Side-chain replacements in a minibinder against a bacterial pathogenicity locus protein

The target is a bacterial protein annotated as Pathogenicity locus, possibly one domain of it: MKMSEQSKKAILKNLQSLTNVGPAIAKKLYLIGIRTPEEAINADPEDLYRRLQEKLGCHVDRCVLYVFRGAKTGRPWPECSDKPKL

The starting minibinder is: SRKEELKKIAKEIFEMLKKASDVEYMGKHTAEVGADYYLKNHGIDLSEKDRRTLVNFVLQFIYKERQ

Here is the predicted structure of the unmutated complex.
């Protein structure tokens, strides 16, 4: 068994249990050092978003911040925007 | 065809995204987020190849609207 590769696949699958989180966002969470859903929920969404932009070295679409907010609170990400309640 | 089915779904995803964000703020990450959200909410399982194709169609709609 290749521990690192199978561990990464298991971690990525487990991260997708978070609200709003699919394959693309799970990879982004992994990239910035998040390994469990609990870590993502306990983190500040603004901090996760900032760390991701620092890691990628470029602007990240603001909807990813909304995804991190929704993952923390169990809310659909479209409800987590900066706009007044829709 | 398969591509036409995915393109129809991508149009629905794009219309959903327009309700949540202004198109000038949309890019590659928005297409990925929108597609994954829509697929999960509708219980749609796609191969990785079809998921990537779907995301690309959403991105095409975004860029066309931004022109």
């Amino acid at each position: 068994m290749k521990m690192s590769e199978q561990s990464k696949k298991a971690i990525l699958k487990n991260l997708q249990s978070l609200t709003n989180v699919g394959p693309a966002i799970a990879k982004k969470l992994y990239l910035i050092g998040i390994r469990t859903p609990e870590e993502a929920i306990n983190a500040d969404p603004e901090d996760l978003y900032r760390r991701l932009q620092e890691k990628l070295g470029c602007h990240v679409d603001r909807c990813v911040l909304y995804v991190f907010r929704g993952a923390k609170t169990g809310r659909p990400w479209p409800e987590c925007s900066d706009k007044p309640k829709l | 065809s398969r591509k036409e089915e995915l393109k129809k779904i991508a149009k629905e995803i794009f219309e959903m995204l327009k309700k949540a964000s202004d198109v000038e703020y949309m890019g590659k990450h928005t297409a990925e987020v929108g597609a994954d959200y829509y697929l999960k909410n509708h219980g749609i399982d796609l191969s990785e190849k079809d998921r990537r194709t779907l995301v690309n169609f959403v991105l095409q709609f975004i860029y066309k609207e931004r022109q």

All structures here are predicted, and the binding outcomes are computed from their interfaces rather than measured.

The first design makes H29L/R51K in the starting binder, our initial parent. Binder H29, in helix 2, lies against target K28, V60 and D61, while R51, in helix 3, touches target P23. Predicted binding is essentially unchanged, and the parent stays. L29 keeps the backbone hydrogen bond to target D61 and contacts target K28 and V64, but K51 finds no lasting partner. This suggests that position 29 tolerates a nonpolar side chain and that the R51 contact is dispensable.

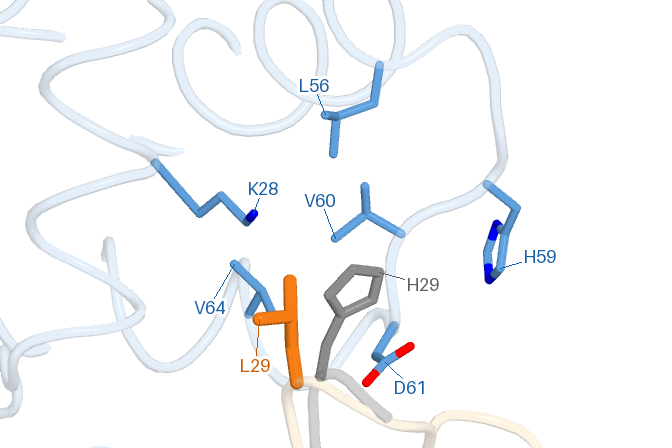
H29L beside target K28, V60, D61 and V64, with the old side chain in gray, the new one in orange and target residues in blue. Dashes in these pictures mark polar contacts in a single prediction; the text goes by what most predictions agree on, which may be fewer bonds.

Next comes D22R/E32T. Binder D22, in the loop after helix 1, forms a salt bridge with target K83, and E32, in helix 2, forms one with target K28 while touching target A24. Predicted affinity decreases, and the pair is dropped. The binder cannot be placed reliably, so there are no new contacts to read. Removing acidic partners from the target's lysines is a plausible cause, though the two replacements cannot be separated.

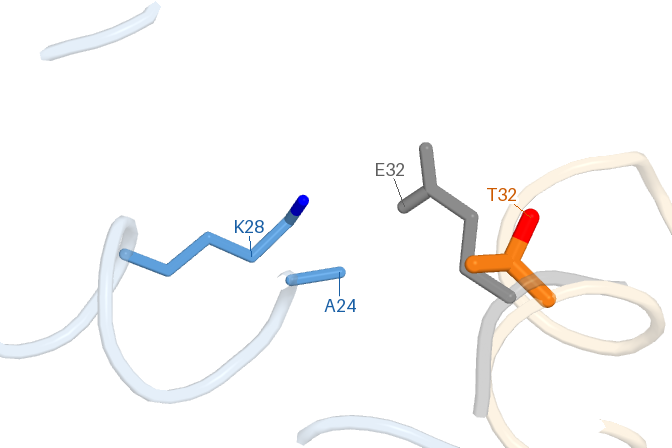
Binder E32T with target A24 and K28.

L17H/G27N changes a helix 1 leucine that rests on target W77 and a loop glycine whose backbone hydrogen bonds to target D61. Predicted binding is greatly improved, and this design becomes the parent. H17 reaches target C63 as well as W77, whereas N27 only grazes target H59 and D61. Nearby, binder M16 meets target W77 and binder H29 hydrogen bonds to target K28, although the D22 salt bridge and the H29 backbone bond are lost. A closer fit around the tryptophan may explain the gain, but neither replacement is tested alone.

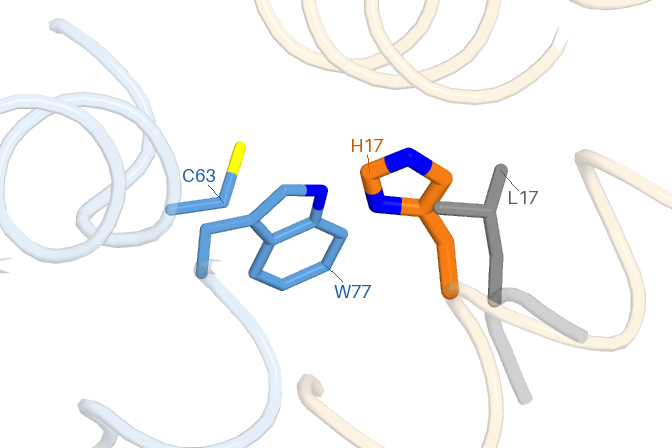
Binder L17H with target C63 and W77.

On this parent, H29N/E32R alters two helix 2 residues that engage target K28, the histidine by a hydrogen bond and the glutamate by a salt bridge. They also touch target V60 and A24, respectively. The pair is predicted to impair binding severely and is not kept. No dependable binding mode emerges. Asparagine offers less packing surface and arginine puts a positive charge near the lysine, so either could contribute.

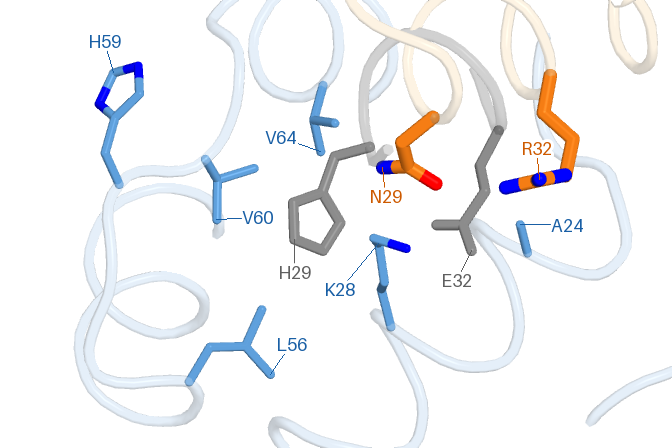
Binder H29N/E32R with target A24, K28, V60 and V64.

K19A shortens a helix 1 lysine that has no persistent contact with the target. Predicted binding is reduced, so the lysine stays. A19 merely brushes target K83, and the contacts do not explain the loss.

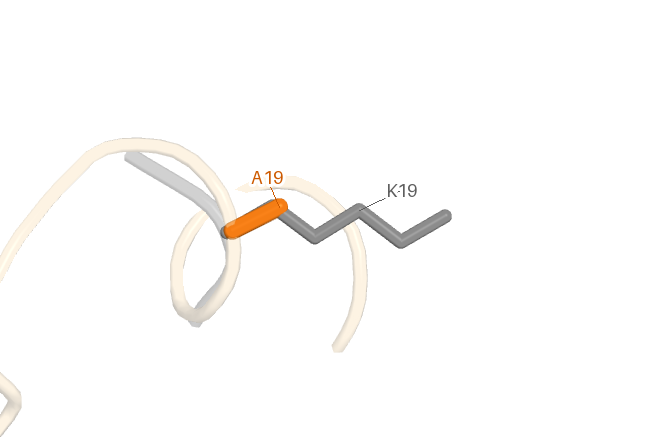
Binder K19A, with no target residue near enough to draw.

H29F replaces the histidine that hydrogen bonds to target K28 and leans on target V60. Predicted affinity increases, and F29 joins H17 and N27 in the parent. The phenyl ring settles among target A24, I25, K28, V60 and V64, while both the histidine's hydrogen bond and the salt bridge from binder E32 disappear. This patch is largely aliphatic, counting the stem of the lysine, and covering it seems worth more than those polar links. Leucine brought no gain alongside R51K in the starting binder, so the ring's size and shape probably matter as well as its hydrophobicity.

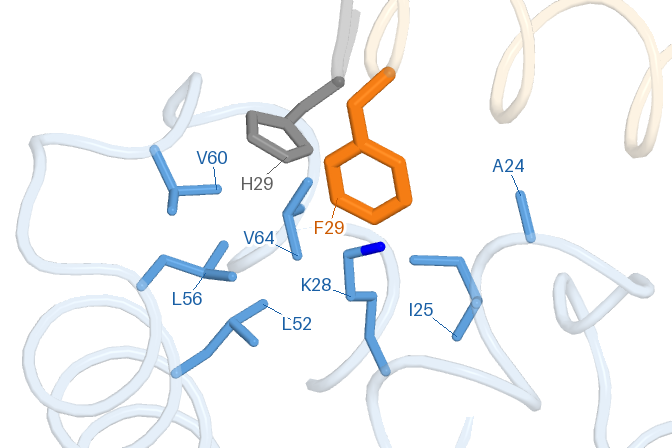
Binder H29F with target A24, I25, K28, V60 and V64.

H17Y exchanges the helix 1 imidazole lying against target C63 and W77 for a phenol. Predicted affinity decreases sharply, and histidine is retained. Y17 touches the same residues and binder Y37 gains target P76, but binder F29 loses target V60 and binder T30 no longer packs against target D61. The longer ring may nudge helix 2 out of its seat, although these shifts look modest for so large a loss.

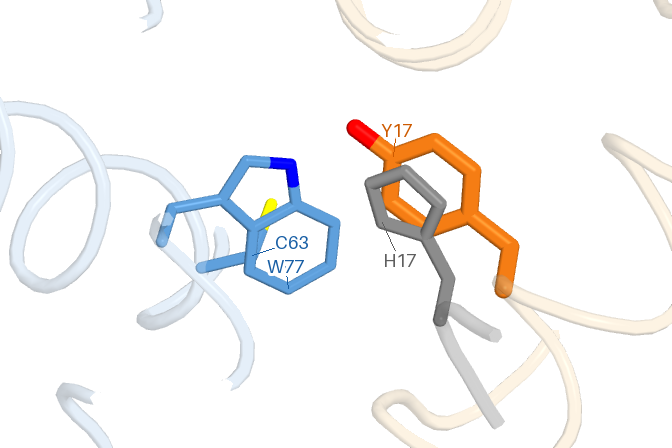
Binder H17Y with target C63 and W77.

K7R is a conservative replacement in helix 1, where the lysine does not engage the target. Predicted binding stays about level, and the parent stands. The arginine also finds no partner, as one would expect away from the interface.

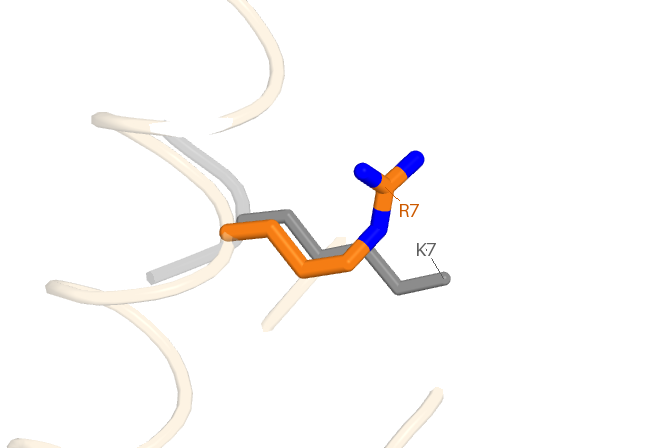
Binder K7R, with no target residue within drawing distance.

K19A/K40R involves two differently placed lysines. In the current parent K19 skims target K83, while K40, in helix 2, hydrogen bonds to the backbone of target Q16, L18 and V21. There is little change in predicted affinity, and neither replacement is adopted. R40 keeps those bonds, A19 adds a backbone hydrogen bond to target K83, and binder F29 slips off target V60. Either basic side chain appears able to serve the backbone carbonyls facing position 40.

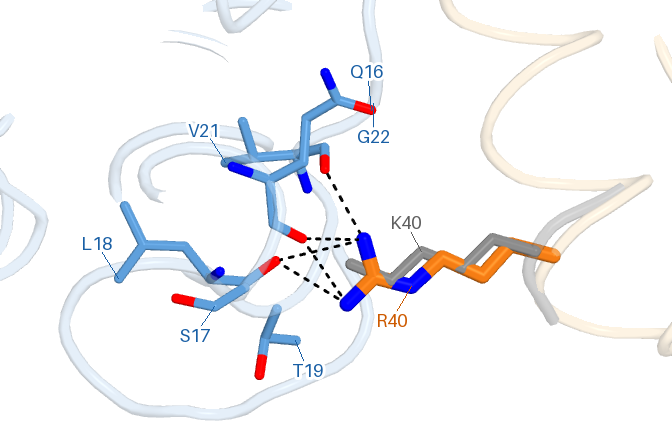
Binder K40R with target Q16, L18 and V21.

In M16I/T30R, the helix 1 methionine being replaced lies across target W77 and P78, and the helix 2 threonine sits against target D61 and hydrogen bonds to it. Predicted binding is strongly reduced, and the design is set aside. Its placement is too uncertain to assign contacts. An arginine near an aspartate looks attractive, but it may not fit where a threonine did, and a beta-branched isoleucine may lack the methionine's reach. Either or both could be responsible.

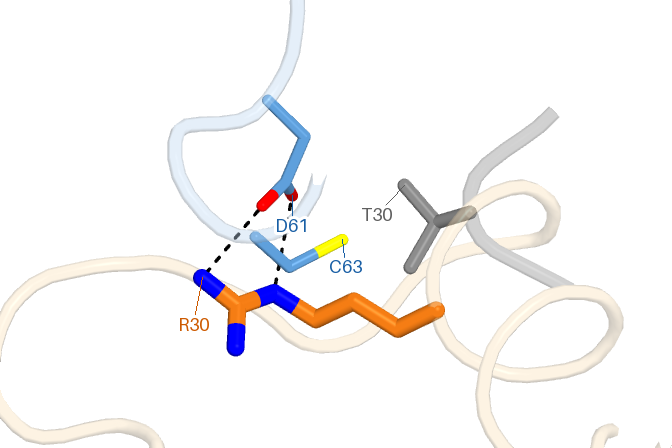
Binder T30R with target D61 and C63.

K40R now appears alone, at the lysine that bonds to the main chain of target Q16, L18 and V21. Predicted binding is effectively unchanged, and the parent keeps its lysine. Arginine makes the same bonds, which supports the idea that this site accepts either long, positively charged donor.

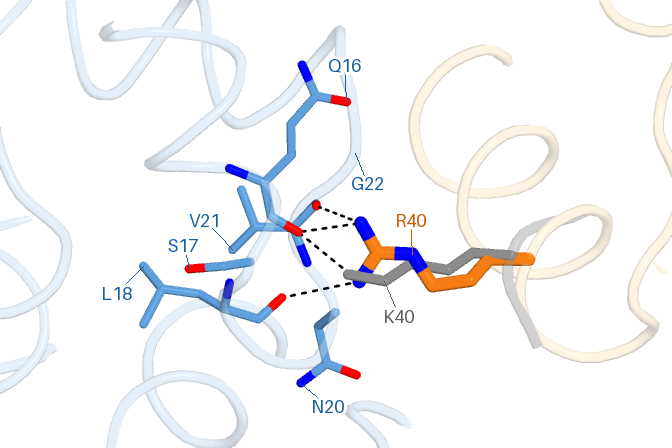
Binder K40R with target Q16, L18, N20 and V21.

M26L changes a loop methionine in glancing contact with target D61. It is predicted to impair binding and is not carried forward. L26 and its binder neighbour Y25 now press on D61, while binder T30 loses its hydrogen bond and packing there and touches target C63 instead. Crowding a carboxylate while taking away a polar partner is likely a poor trade.

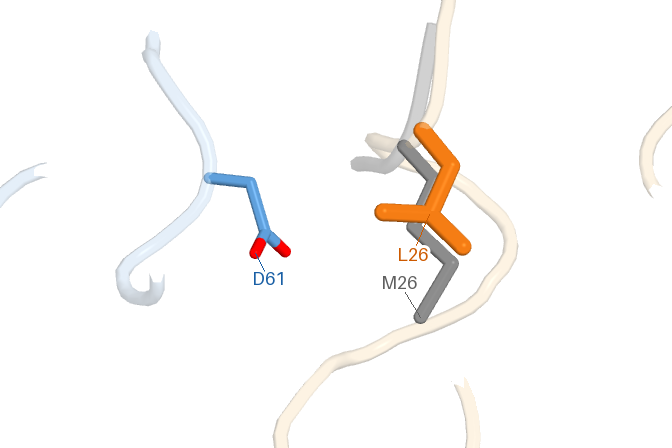
Binder M26L with target D61.

R2M/K64E removes positive charges near the binder's ends, in helices 1 and 3, where neither residue holds a target contact. Predicted affinity is about the same, and the parent is retained. M2 and E64 are equally uninvolved, so charge at these sites seems to matter little.

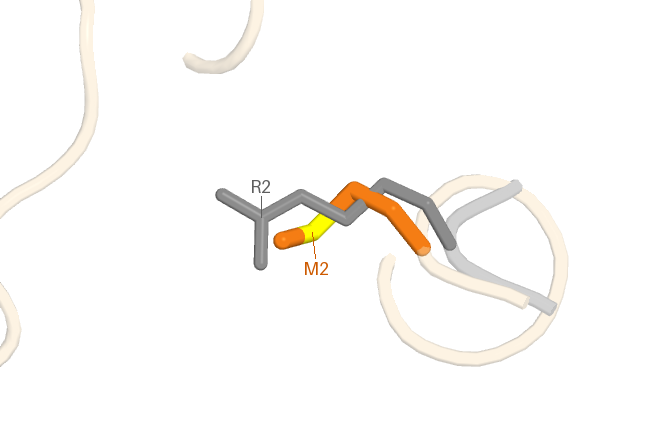
Binder R2M, with no target residue close enough to show.

M26H/F29E replaces the loop methionine that skims target D61 and the phenylalanine seated among target A24, I25, K28, V60 and V64. Predicted affinity decreases steeply, and both replacements are discarded. H26 remains marginal. E29 forms a salt bridge with target K28 and a hydrogen bond to the D61 backbone, but gives up A24, I25 and V60, and binder D36 loses its hold on target P23 and A24. The new polar bonds probably cannot repay the lost nonpolar packing, though H26 may share the blame.

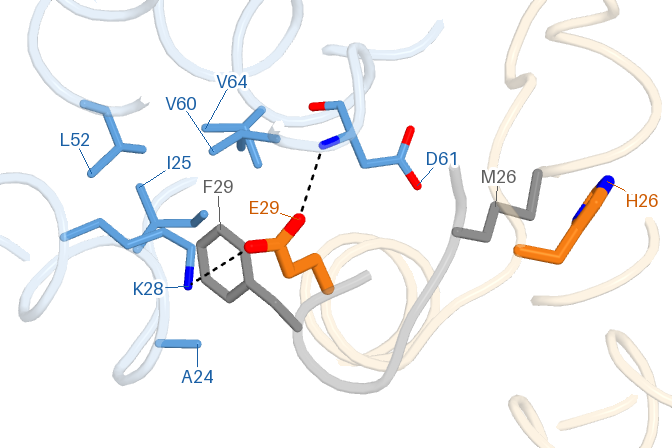
Binder M26H/F29E with target A24, I25, K28, V60, D61 and V64.

E24R/K40R reverses the charge of a loop glutamate with no regular target partner, and again replaces the lysine bonded to target Q16, L18 and V21. Predicted binding hardly moves, leaving the parent in place. R24 stays free and R40 preserves the backbone bonds. Binder F29 loses target V60 here too, which suggests that this contact alone cannot account for the H17Y result.

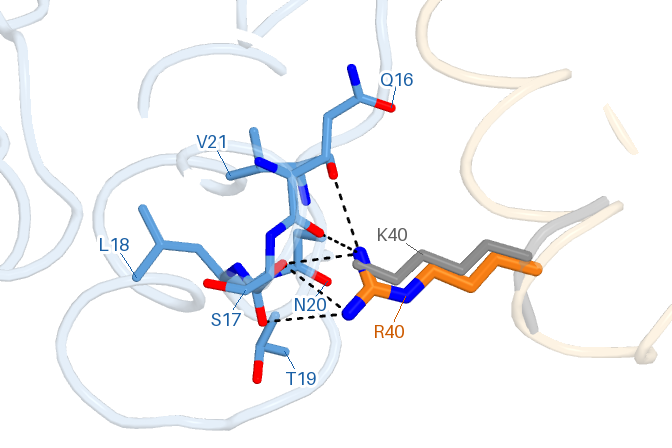
Binder K40R with target Q16, S17, L18 and V21.

E32F/D36G removes two acids from helix 2. By now E32 only brushes target A24, whereas D36 lies against target G22 and P23 and hydrogen bonds to the A24 backbone. The design is predicted to impair binding greatly and is dropped. F32 makes no more contact than the glutamate did, and G36 makes none that lasts. The aspartate probably caps the start of a target helix, where free backbone amides and the helix dipole favor a carboxylate. Glycine cannot do that and may also loosen the binder's helix, but a cost from F32 is not excluded.

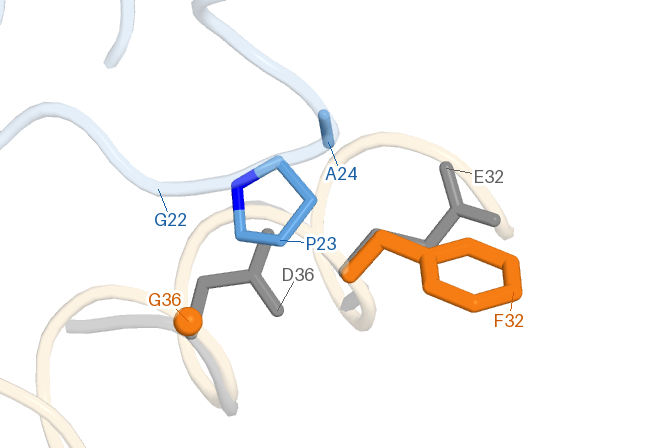
Binder E32F/D36G with target G22, P23 and A24.

K19A returns by itself, this time in the parent carrying F29, where the lysine lightly touches target K83. Predicted binding is about unchanged, and the replacement is not taken up. Alanine makes the same faint contact. The earlier penalty therefore may depend on the parent or reflect variation between predictions.

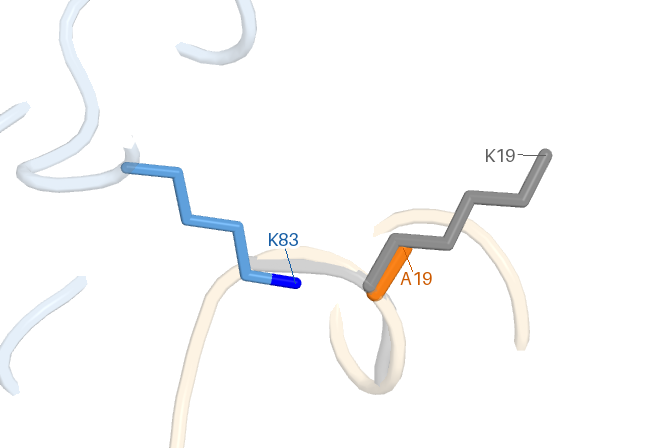
Binder K19A with target K83.

D36V/K40M puts nonpolar side chains at two helix 2 positions that bond to the target backbone, D36 at A24 and K40 at Q16, L18 and V21. Predicted binding is much reduced, and the parent stays. V36 only grazes target N20 and G22, and M40 has no stable partner. Binder V33 gains target C63 and V67, while binder M16 and F29 each lose some packing. Neither new side chain can reproduce the hydrogen bonds, which is the likeliest explanation, though their separate shares are unknown.

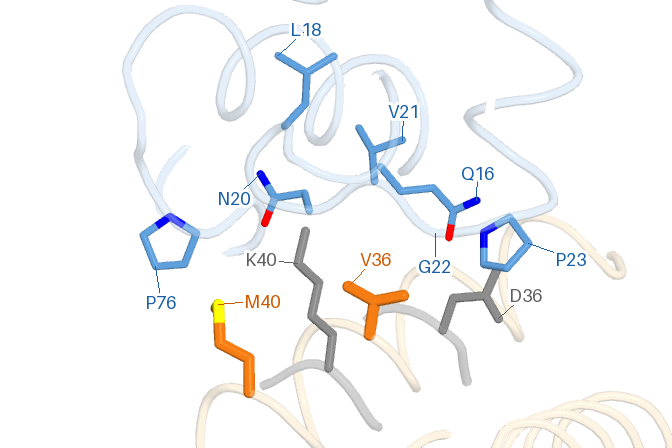
Binder D36V/K40M with target Q16, L18, N20, V21, G22 and P23.

K28R concerns the binder's own K28, a helix 2 residue without a consistent target contact. Predicted affinity shows no clear change, and the lysine is kept. R28 does not engage the target either, so the position seems peripheral despite being next to binder F29.

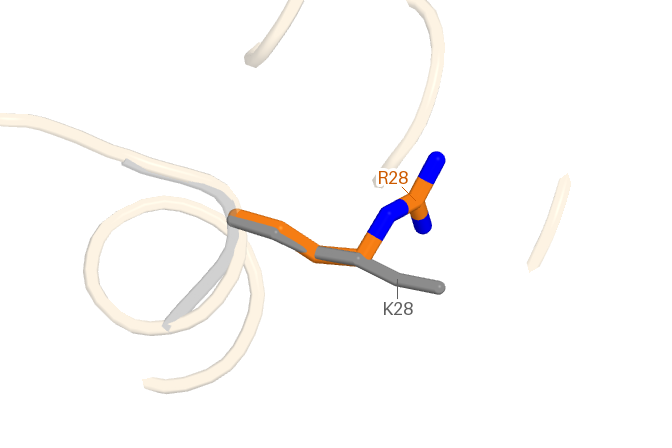
Binder K28R, with no target residue near enough to appear.

The best design overall is the starting binder with L17H/G27N/H29F. Its interface is modelled with confidence, and its predicted binding is greatly improved over the start.

Its sequence is: SRKEELKKIAKEIFEMHKKASDVEYMNKFTAEVGADYYLKNHGIDLSEKDRRTLVNFVLQFIYKERQ

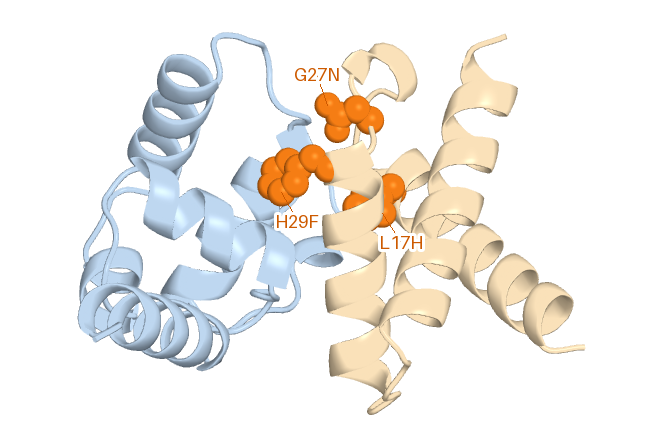
The whole final complex, with the target in pale blue, the binder in pale orange and the L17H/G27N/H29F side chains as orange spheres.

The predictions favor a binder that covers two largely nonpolar patches on this target. The patch formed by target A24, I25, V60, V64 and the stem of K28 is best served, among the residues tried, by phenylalanine at binder position 29, with V33 alongside. The other centres on target W77, which is surrounded by binder M16, H17, A20 and Y37. At position 17 the compact histidine, which arrived together with N27, is much preferred to tyrosine.

The predictions also favor keeping the polar anchors: a small hydrogen-bonding side chain such as binder T30 at target D61, supported by binder S21; a carboxylate at binder position 36 for the backbone of target A24; and lysine or arginine at position 40 for the backbone of target Q16, L18 and V21. They disfavor leucine at binder position 26 and, on the evidence of paired replacements only, asparagine or glutamate at 29, M16I/T30R, D22R/E32T, and stripping the hydrogen-bonding groups from 36 and 40. The replacements tried at binder positions 2, 7, 24, 28 and 64, which make no lasting contact with the target, leave predicted binding about where it was.